Scientist: Which surface of this peroxiredoxin does the minibinder cover?

Colleague: A patch of loops, helix and strand, where exposed aromatic side chains lie among polar and charged ones. Every structure and binding effect we discuss is computed, not measured.

Scientist: The target is MVSNGDTAPTFSATVGTSDHEPFELDEHLGDGPVVLAFFPGAFTPPCTNEMVALQDHREEFQDAGATLLGVSADSAFSLGAFREEYDIEFDLVSDMSREAIQAYDLEIDIEELGLYGIANRAVYVLDEDGTVVYDWVADDPTNEPEYDAVLESVES

The starting binder is GEEVSEEDLEEVEEEKEKLFEFIDKLREFGEENLKNEKVREKFLRFLEKMEKEIEEMAAQLGEKYSAEQVLLNFPQFRAEALSYLIYALEKDQ

Folding the sequences together gives this model.
Amino acid sequence: MVSNGDTAPTFSATVGTSDHEPFELDEHLGDGPVVLAFFPGAFTPPCTNEMVALQDHREEFQDAGATLLGVSADSAFSLGAFREEYDIEFDLVSDMSREAIQAYDLEIDIEELGLYGIANRAVYVLDEDGTVVYDWVADDPTNEPEYDAVLESVES
Amino acid sequence: GEEVSEEDLEEVEEEKEKLFEFIDKLREFGEENLKNEKVREKFLRFLEKMEKEIEEMAAQLGEKYSAEQVLLNFPQFRAEALSYLIYALEKDQ
């Protein structure tokens, strides 16, 4: 639904820390590109692999002036713990209301696990004006994005 | 806030009780089966804080969250607790 060239939907959520600070996407626009990495669930191997891979590239994203944000339906507490256990230095965003997940049309269900309305795996890169300049949505939520392609999109 | 029916309140309470019973079972399992003291303490603290998160969400029923949203997220908390236990068992080496 949301694709390259669109104005990115804005949303409110919670920063993934024990303090439950409010998160507003609009407050992160205007100081370089923003990478939104949506993922199904913390502490699962595909999601751990993706967040660690983004962390491994963090200096390259920082050099390009980009802000990295991971987004999932996990509780803010759980995301805080996930961030600490895997030494993730960028912010993770808790979308328990599903506002962001729904706005980006990323809802999936894993009925076998009783999980509903969780995020499909996707990556969006937003420019300073909030325009989408890169989009990738997984055909299968276990697929990982092409990290070099994401990096190229923030460096251009 | 949002108007919440008596039926919704009963369902939320019922499902919250089931979730806490599940967490109690995980706590007992962790106390008996996690051998590394530091790993065990982190696991038990994770569950304690999760119980606070669940109560805080339930307390916002009719305010920040509808009954549907609260009920949607109880299985989410269950999955988070299980995922952390699996992680803790791996670290318990």
């Amino acid at each position: 639904m949301v694709s390259n060239g669109d104005t990115a939907p804005t949303f409110s959520a919670t920063v993934g820390t024990s303090d439950h600070e409010p998160f507003e996407l609009d407050e992160h626009l205007g100081d370089g590109p923003v990478v939104l990495a949506f993922f199904p669930g913390a502490f699962t191997p595909p999601c751990t692999n993706e967040m660690v891979a983004l962390q491994d590239h963090r200096e390259e994203f920082q050099d390009a002036g980009a802000t990295l944000l991971g987004v999932s339906a996990d509780s803010a507490f759980s995301l805080g713990a996930f961030r600490e256990e895997y030494d993730i230095e960028f912010d993770l965003v808790s979308d328990m209301s599903r506002e962001a997940i729904q706005a980006y049309d990323l809802e999936i269900d894993i009925e076998e696990l009783g999980l509903y309305g969780i995020a499909n795996r996707a990556v969006y890169v937003l420019d300073e004006d909030g325009t989408v300049v890169y989009d990738w949505v997984a055909d299968d939520p276990t697929n990982e994005p092409e990290y070099d392609a994401v990096l190229e999109s923030v460096e251009s | 806030g949002e108007e919440v029916s008596e039926e919704d309140l009963e369902e939320v309470e019922e499902e919250k009780e089931k979730l806490f019973e599940f967490i109690d079972k995980l706590r007992e399992f962790g106390e008996e089966n996690l051998k590394n003291e530091k790993v065990r303490e982190k696991f038990l603290r994770f569950l304690e804080k999760m119980e606070k998160e669940i109560e805080e969400m339930a307390a916002q029923l009719g305010e920040k969250y509808s009954a549907e949203q609260v009920l949607l997220n109880f299985p989410q908390f269950r999955a988070e607790a299980l995922s952390y236990l699996i992680y803790a068992l791996e670290k318990d080496q």

Colleague: Its second and third helices span target residues including Phe43, Ser75, Phe77 and Met96. Changes are always in the binder, and three-letter names mean target residues unless we say otherwise. Each mutant is compared with the parent, the best design so far.

Scientist: Take lysine 42 to threonine, glutamate 56 to aspartate, leucine 72 to isoleucine and glutamine 76 to leucine. The originals, respectively, pair with Glu85, graze His20, lie against Arg98 and Tyr116, and hydrogen-bond to Asp74. True or false: predicted binding is weaker.

Colleague: False; it is roughly equal, so the parent stays. The salt bridge and Asp74 bond go, but the new leucine reaches Ile118, perhaps compensating.

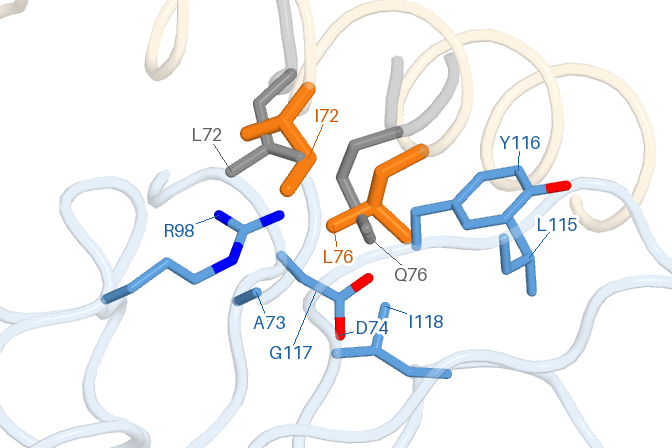
Glutamine 76 to leucine and leucine 72 to isoleucine near Asp74, Arg98 and Ile118, with old side chains gray, new ones orange and target residues blue. Dashes in these pictures mark polar contacts in a single prediction; the text counts only contacts that most of the models share.

Scientist: Lysine 49 rests on Phe77. Is lysine 49 to leucine a neutral change?

Colleague: No, it's predicted to be beneficial, and becomes the parent. Leucine keeps that contact, probably suiting the ring better than a charged side chain, and binder Glu53 gains bonds to Ser75 and the Ala76 backbone.

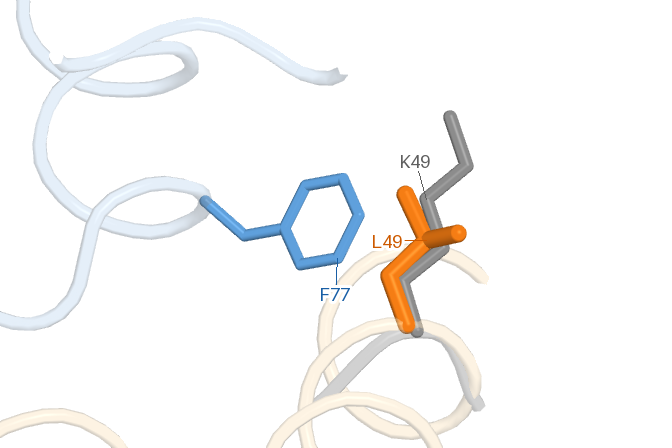
Lysine 49 to leucine beside target Phe77.

Scientist: Now lysine 42 to glutamate, glutamate 53 to methionine, glutamate 56 to proline and leucine 72 to methionine. Glu85, His20 and Arg98 are among the old partners. Is binding unchanged?

Colleague: No, predicted binding falls sharply, and no reliable pose emerges. Proline may disrupt the helix, or glutamate repel Glu85, but neither is tested alone.

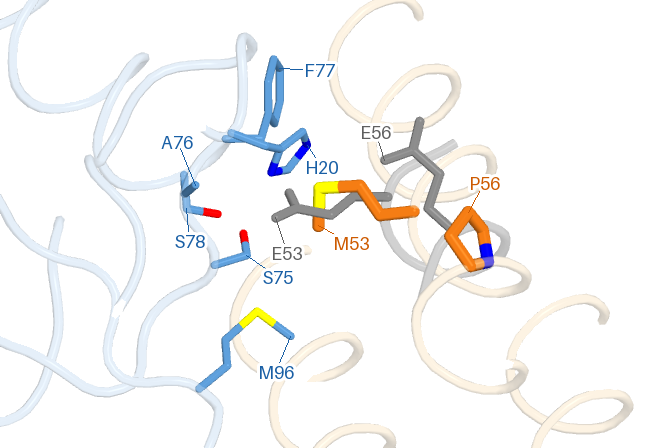
Glutamate 53 to methionine and glutamate 56 to proline near His20, Ser75 and Phe77.

Scientist: Which way do glutamate 56 to tyrosine and tyrosine 87 to histidine shift affinity? The glutamate skims His20; the old tyrosine meets Phe43, Glu85 and Tyr86.

Colleague: Neither way, in the model, so the parent stays. The new tyrosine settles against His20. Histidine keeps the old partners and bonds to Tyr86, apparently an adequate substitute ring.

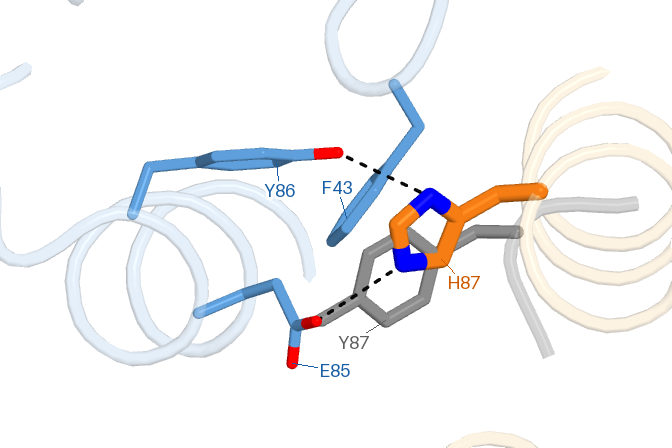
Tyrosine 87 to histidine among Phe43, Glu85 and Tyr86.

Scientist: Does binding survive glutamate 53 to aspartate, lysine 64 to isoleucine, asparagine 73 to serine and tyrosine 84 to methionine intact? The originals, respectively, bond around Ser75, brush Thr14, bond to Met96 and Arg98, and touch Phe43.

Colleague: No, it is predicted to weaken greatly. Methionine still meets Phe43, but aspartate and serine lose their predecessors' hydrogen bonds, a plausible cause.

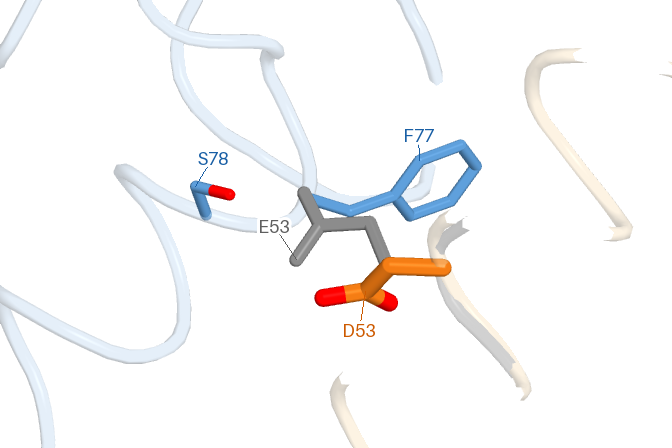
Glutamate 53 to aspartate near Phe77 and Ser78, with the old binder laid onto the new pose.

Scientist: Methionine 50 only grazes Ser78. What is predicted for methionine 50 to histidine?

Colleague: Decline. It's a large one, with no dependable pose. Contacts don't explain it, though a rigid ring may not fit where a flexible chain does.

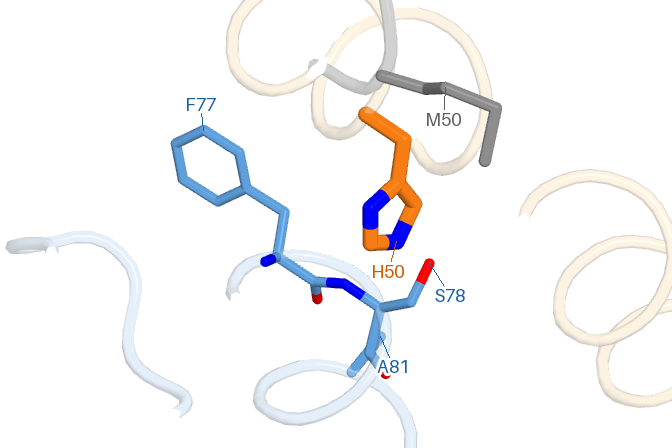
Methionine 50 to histidine near Phe77, Ser78 and Ala81, with the mutant laid onto the parent's pose.

Scientist: Next come glutamate 53 to aspartate, leucine 72 to phenylalanine, phenylalanine 77 to leucine and glutamate 80 to arginine. Both glutamates bond to Ser75; the others contact Arg98 and Met96, respectively. True or false: predicted binding is weaker.

Colleague: True, much weaker. Arginine pairs with Asp74 but gives up the Ser75 and Ser78 bonds, and the new leucine has no stable contact. Either loss could matter.

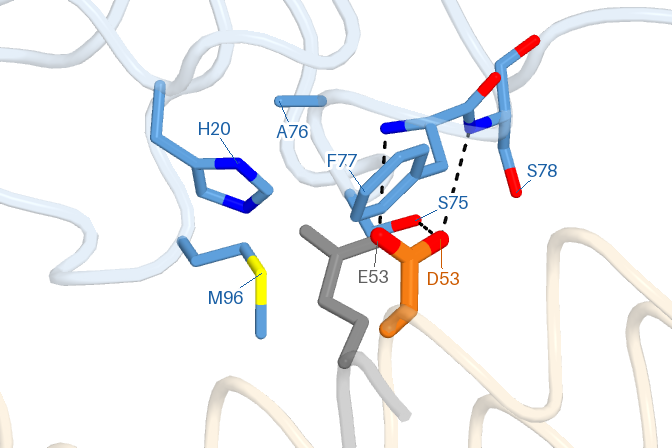
Glutamate 53 to aspartate near His20, Ser75 and Phe77.

Scientist: Is it neutral to combine phenylalanine 46 to tyrosine, glutamate 56 to aspartate, glutamine 76 to glutamate and phenylalanine 77 to leucine? The originals touch Ala81, His20, Asp74 and Met96, respectively.

Colleague: No, it's predicted to be very detrimental. The new glutamate faces Asp74 with like charge, and binder Glu53 loses hydrogen bonds. Repulsion may contribute.

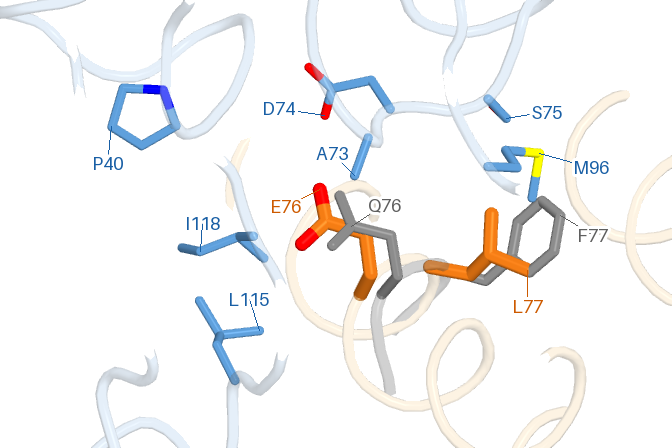
Glutamine 76 to glutamate and phenylalanine 77 to leucine near Asp74, Ser75 and Met96.

Scientist: Tyrosine 87 lies against Phe43 and Tyr86 and bonds to Glu85. Does tyrosine 87 to lysine leave binding unchanged?

Colleague: No, modelled binding goes down. Lysine only brushes Tyr86. Binder Lys91 picks up Glu85, but that apparently cannot replace the ring's packing.

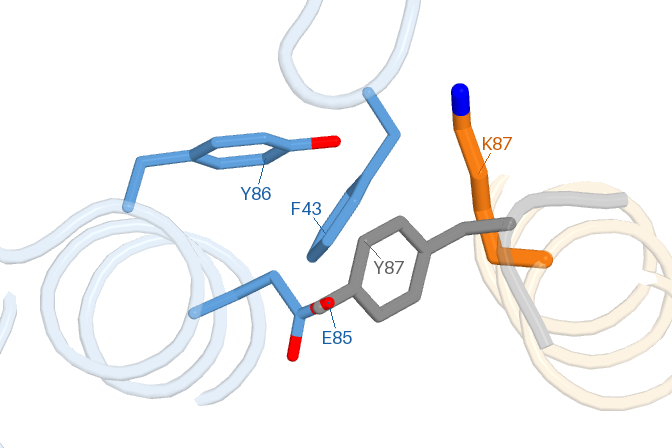
Tyrosine 87 to lysine near Phe43, Glu85 and Tyr86.

Scientist: From those same contacts, which way does tyrosine 87 to arginine move affinity?

Colleague: Downward, by prediction. Arginine touches Phe43 and bonds to Tyr86, yet misses Glu85. With histidine tolerated, this site seems to prefer a polar ring.

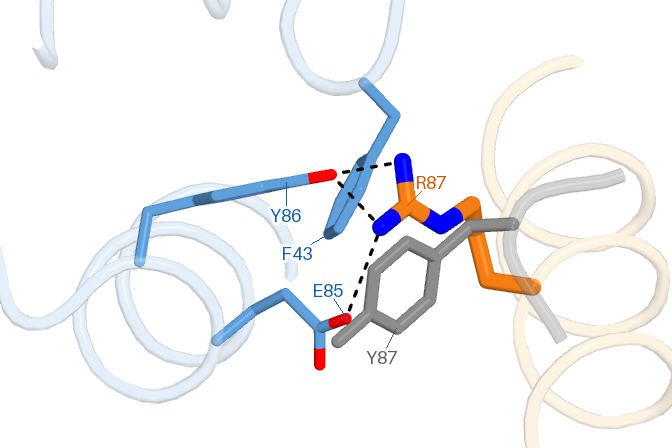
Tyrosine 87 to arginine near Phe43, Glu85 and Tyr86.

Scientist: Does binding survive phenylalanine 46 to tyrosine, leucine 49 to glutamine, leucine 72 to tyrosine and glutamate 80 to aspartate? Old partners include Ala81, Phe77, Tyr116 and Ser75, respectively.

Colleague: Not intact; it weakens in the model. Position 72 trades Arg98 and Tyr116 for Gly117, glutamine puts polarity against Phe77, and the shorter aspartate misses Ser75. Any could contribute.

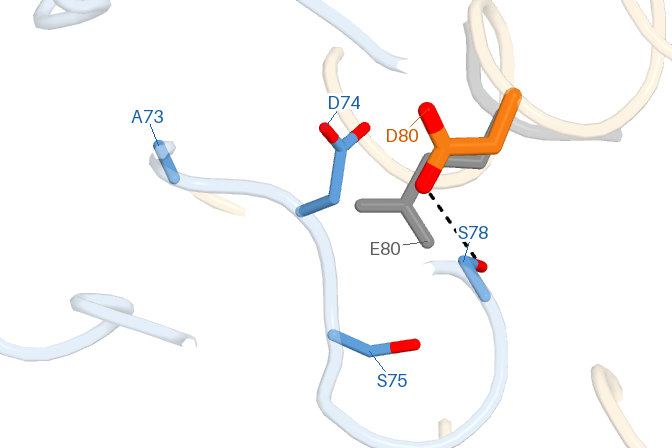
Glutamate 80 to aspartate near Asp74, Ser75 and Ser78.

Scientist: Consider methionine 50 to glutamate, glutamate 56 to tyrosine, glutamine 69 to leucine and tyrosine 87 to histidine. The first three originals lightly touch Ser78, His20 and Ser97; the last meets Phe43, Glu85 and Tyr86. One word?

Colleague: Improvement, as predicted, and this becomes the parent. The new glutamate bonds to Ser75 and leucine lies against Ser97. The other two changes were neutral together earlier, so these may be responsible, though neither is isolated.

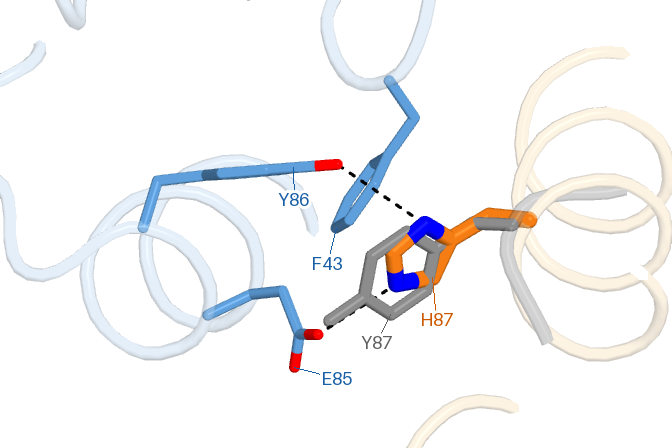
Tyrosine 87 to histidine beside Phe43, Glu85 and Tyr86.

Scientist: Proline 75 touches Gly114, and glutamate 80 bonds to Ser75. True or false: proline 75 to tyrosine with glutamate 80 to tyrosine weakens predicted binding.

Colleague: True, greatly. Position 75 adds Tyr116 and position 80 bonds to the Ala73 and Asp74 backbone, but Ser75 is abandoned. Every replacement at 80 loses those bonds, suggesting they matter, although each comes with other changes.

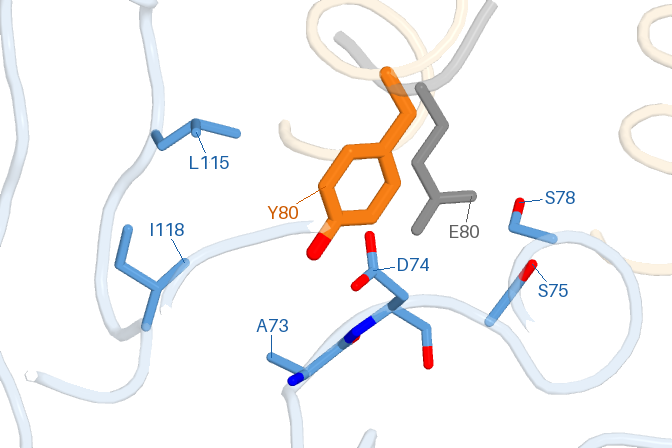
Glutamate 80 to tyrosine near Ala73, Asp74 and Ser75.

Scientist: Asparagine 73 bonds to Arg98 and the Met96 backbone. Is asparagine 73 to glutamate neutral?

Colleague: No, the predicted loss is large, despite a new salt bridge with Arg98. The backbone bond disappears, probably because glutamate cannot donate a hydrogen as the amide can.

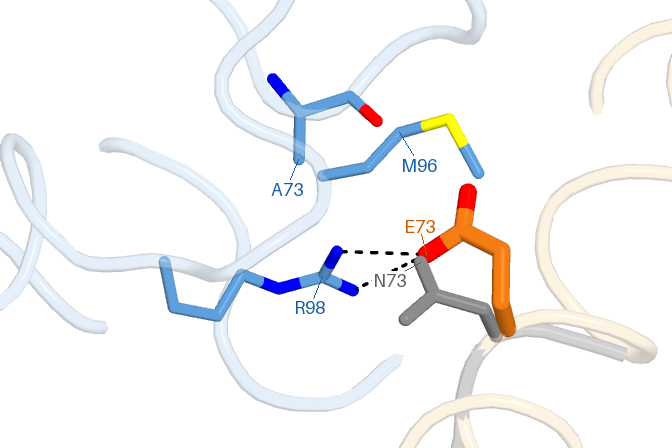
Asparagine 73 to glutamate near Met96 and Arg98.

Scientist: Glutamate 50 bonds to Ser75, which phenylalanine 77 also touches. Do glutamate 50 to alanine and phenylalanine 77 to isoleucine leave binding unchanged?

Colleague: No, predicted binding rises greatly, giving a new parent. Both new residues contact target Phe77, as does binder Phe46. Smaller nonpolar side chains may let that ring nestle between the helices, though the credit can't be divided.

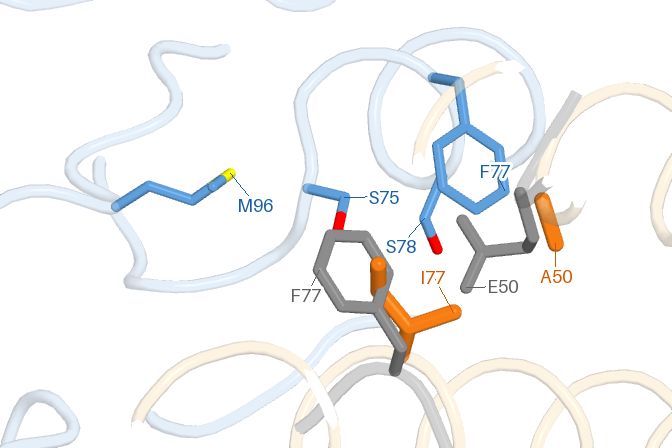
Phenylalanine 77 to isoleucine and glutamate 50 to alanine near target Ser75 and Phe77.

Scientist: Tyrosine 84 leans on Phe43. Which way does tyrosine 84 to aspartate shift affinity?

Colleague: Steeply downward, in the model. Aspartate makes no lasting contact; a short, charged side chain presumably covers Phe43 poorly.

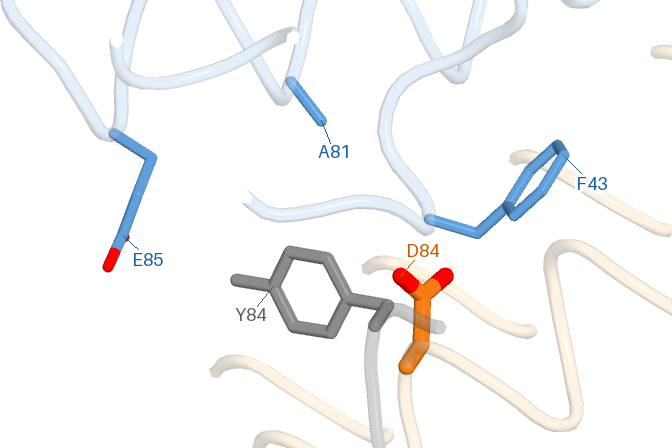
Tyrosine 84 to aspartate near Phe43, Ala81 and Glu85.

Scientist: Alanine 50 sits against Phe77. Does binding survive alanine 50 to isoleucine intact?

Colleague: No, it is predicted to weaken. Isoleucine merely grazes Ser75, and both it and binder Phe46 lose target Phe77. Branched bulk probably crowds this spot.

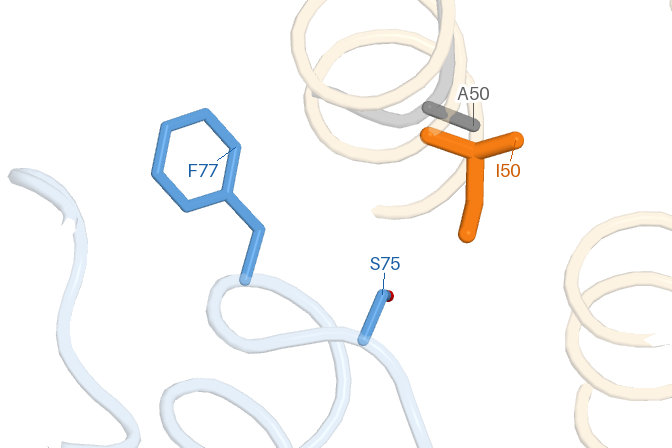
Alanine 50 to isoleucine near Ser75 and Phe77.

Scientist: Which design comes out best?

Colleague: The one carrying Leu49, Ala50, Tyr56, Leu69, Ile77 and His87 on the binder, predicted to bind far better than the start, with a confident interface: GEEVSEEDLEEVEEEKEKLFEFIDKLREFGEENLKNEKVREKFLRFLELAEKEIEYMAAQLGEKYSAELVLLNFPQIRAEALSYLIHALEKDQ

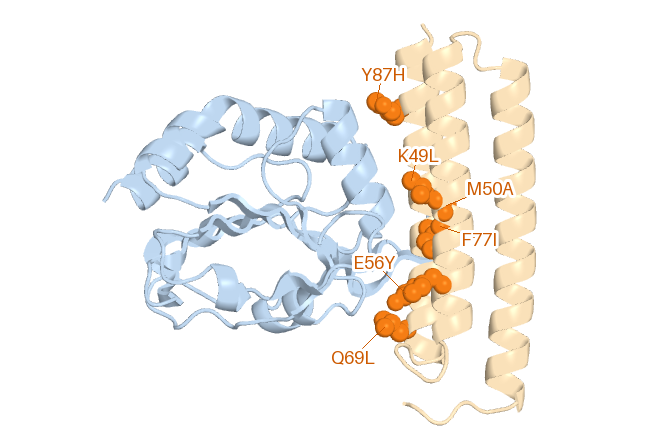
The final complex, target pale blue and binder pale orange, with side chains that differ from the start as orange spheres.

Scientist: So what does this target want?

Colleague: The predictions favor a nonpolar cradle for target Phe77, built from binder Phe46, Leu49, a small Ala50 and Ile77. They favor an amide at 73 for the Met96 backbone and, less certainly, glutamates at 53 and 80 for His20 and Ser75. Around Phe43, they favor tyrosine at 84 and tyrosine or histidine at 87. They disfavor rings or branching at 50, acids at 73 or 84, lysine or arginine at 87, and trading established hydrogen bonds for a salt bridge.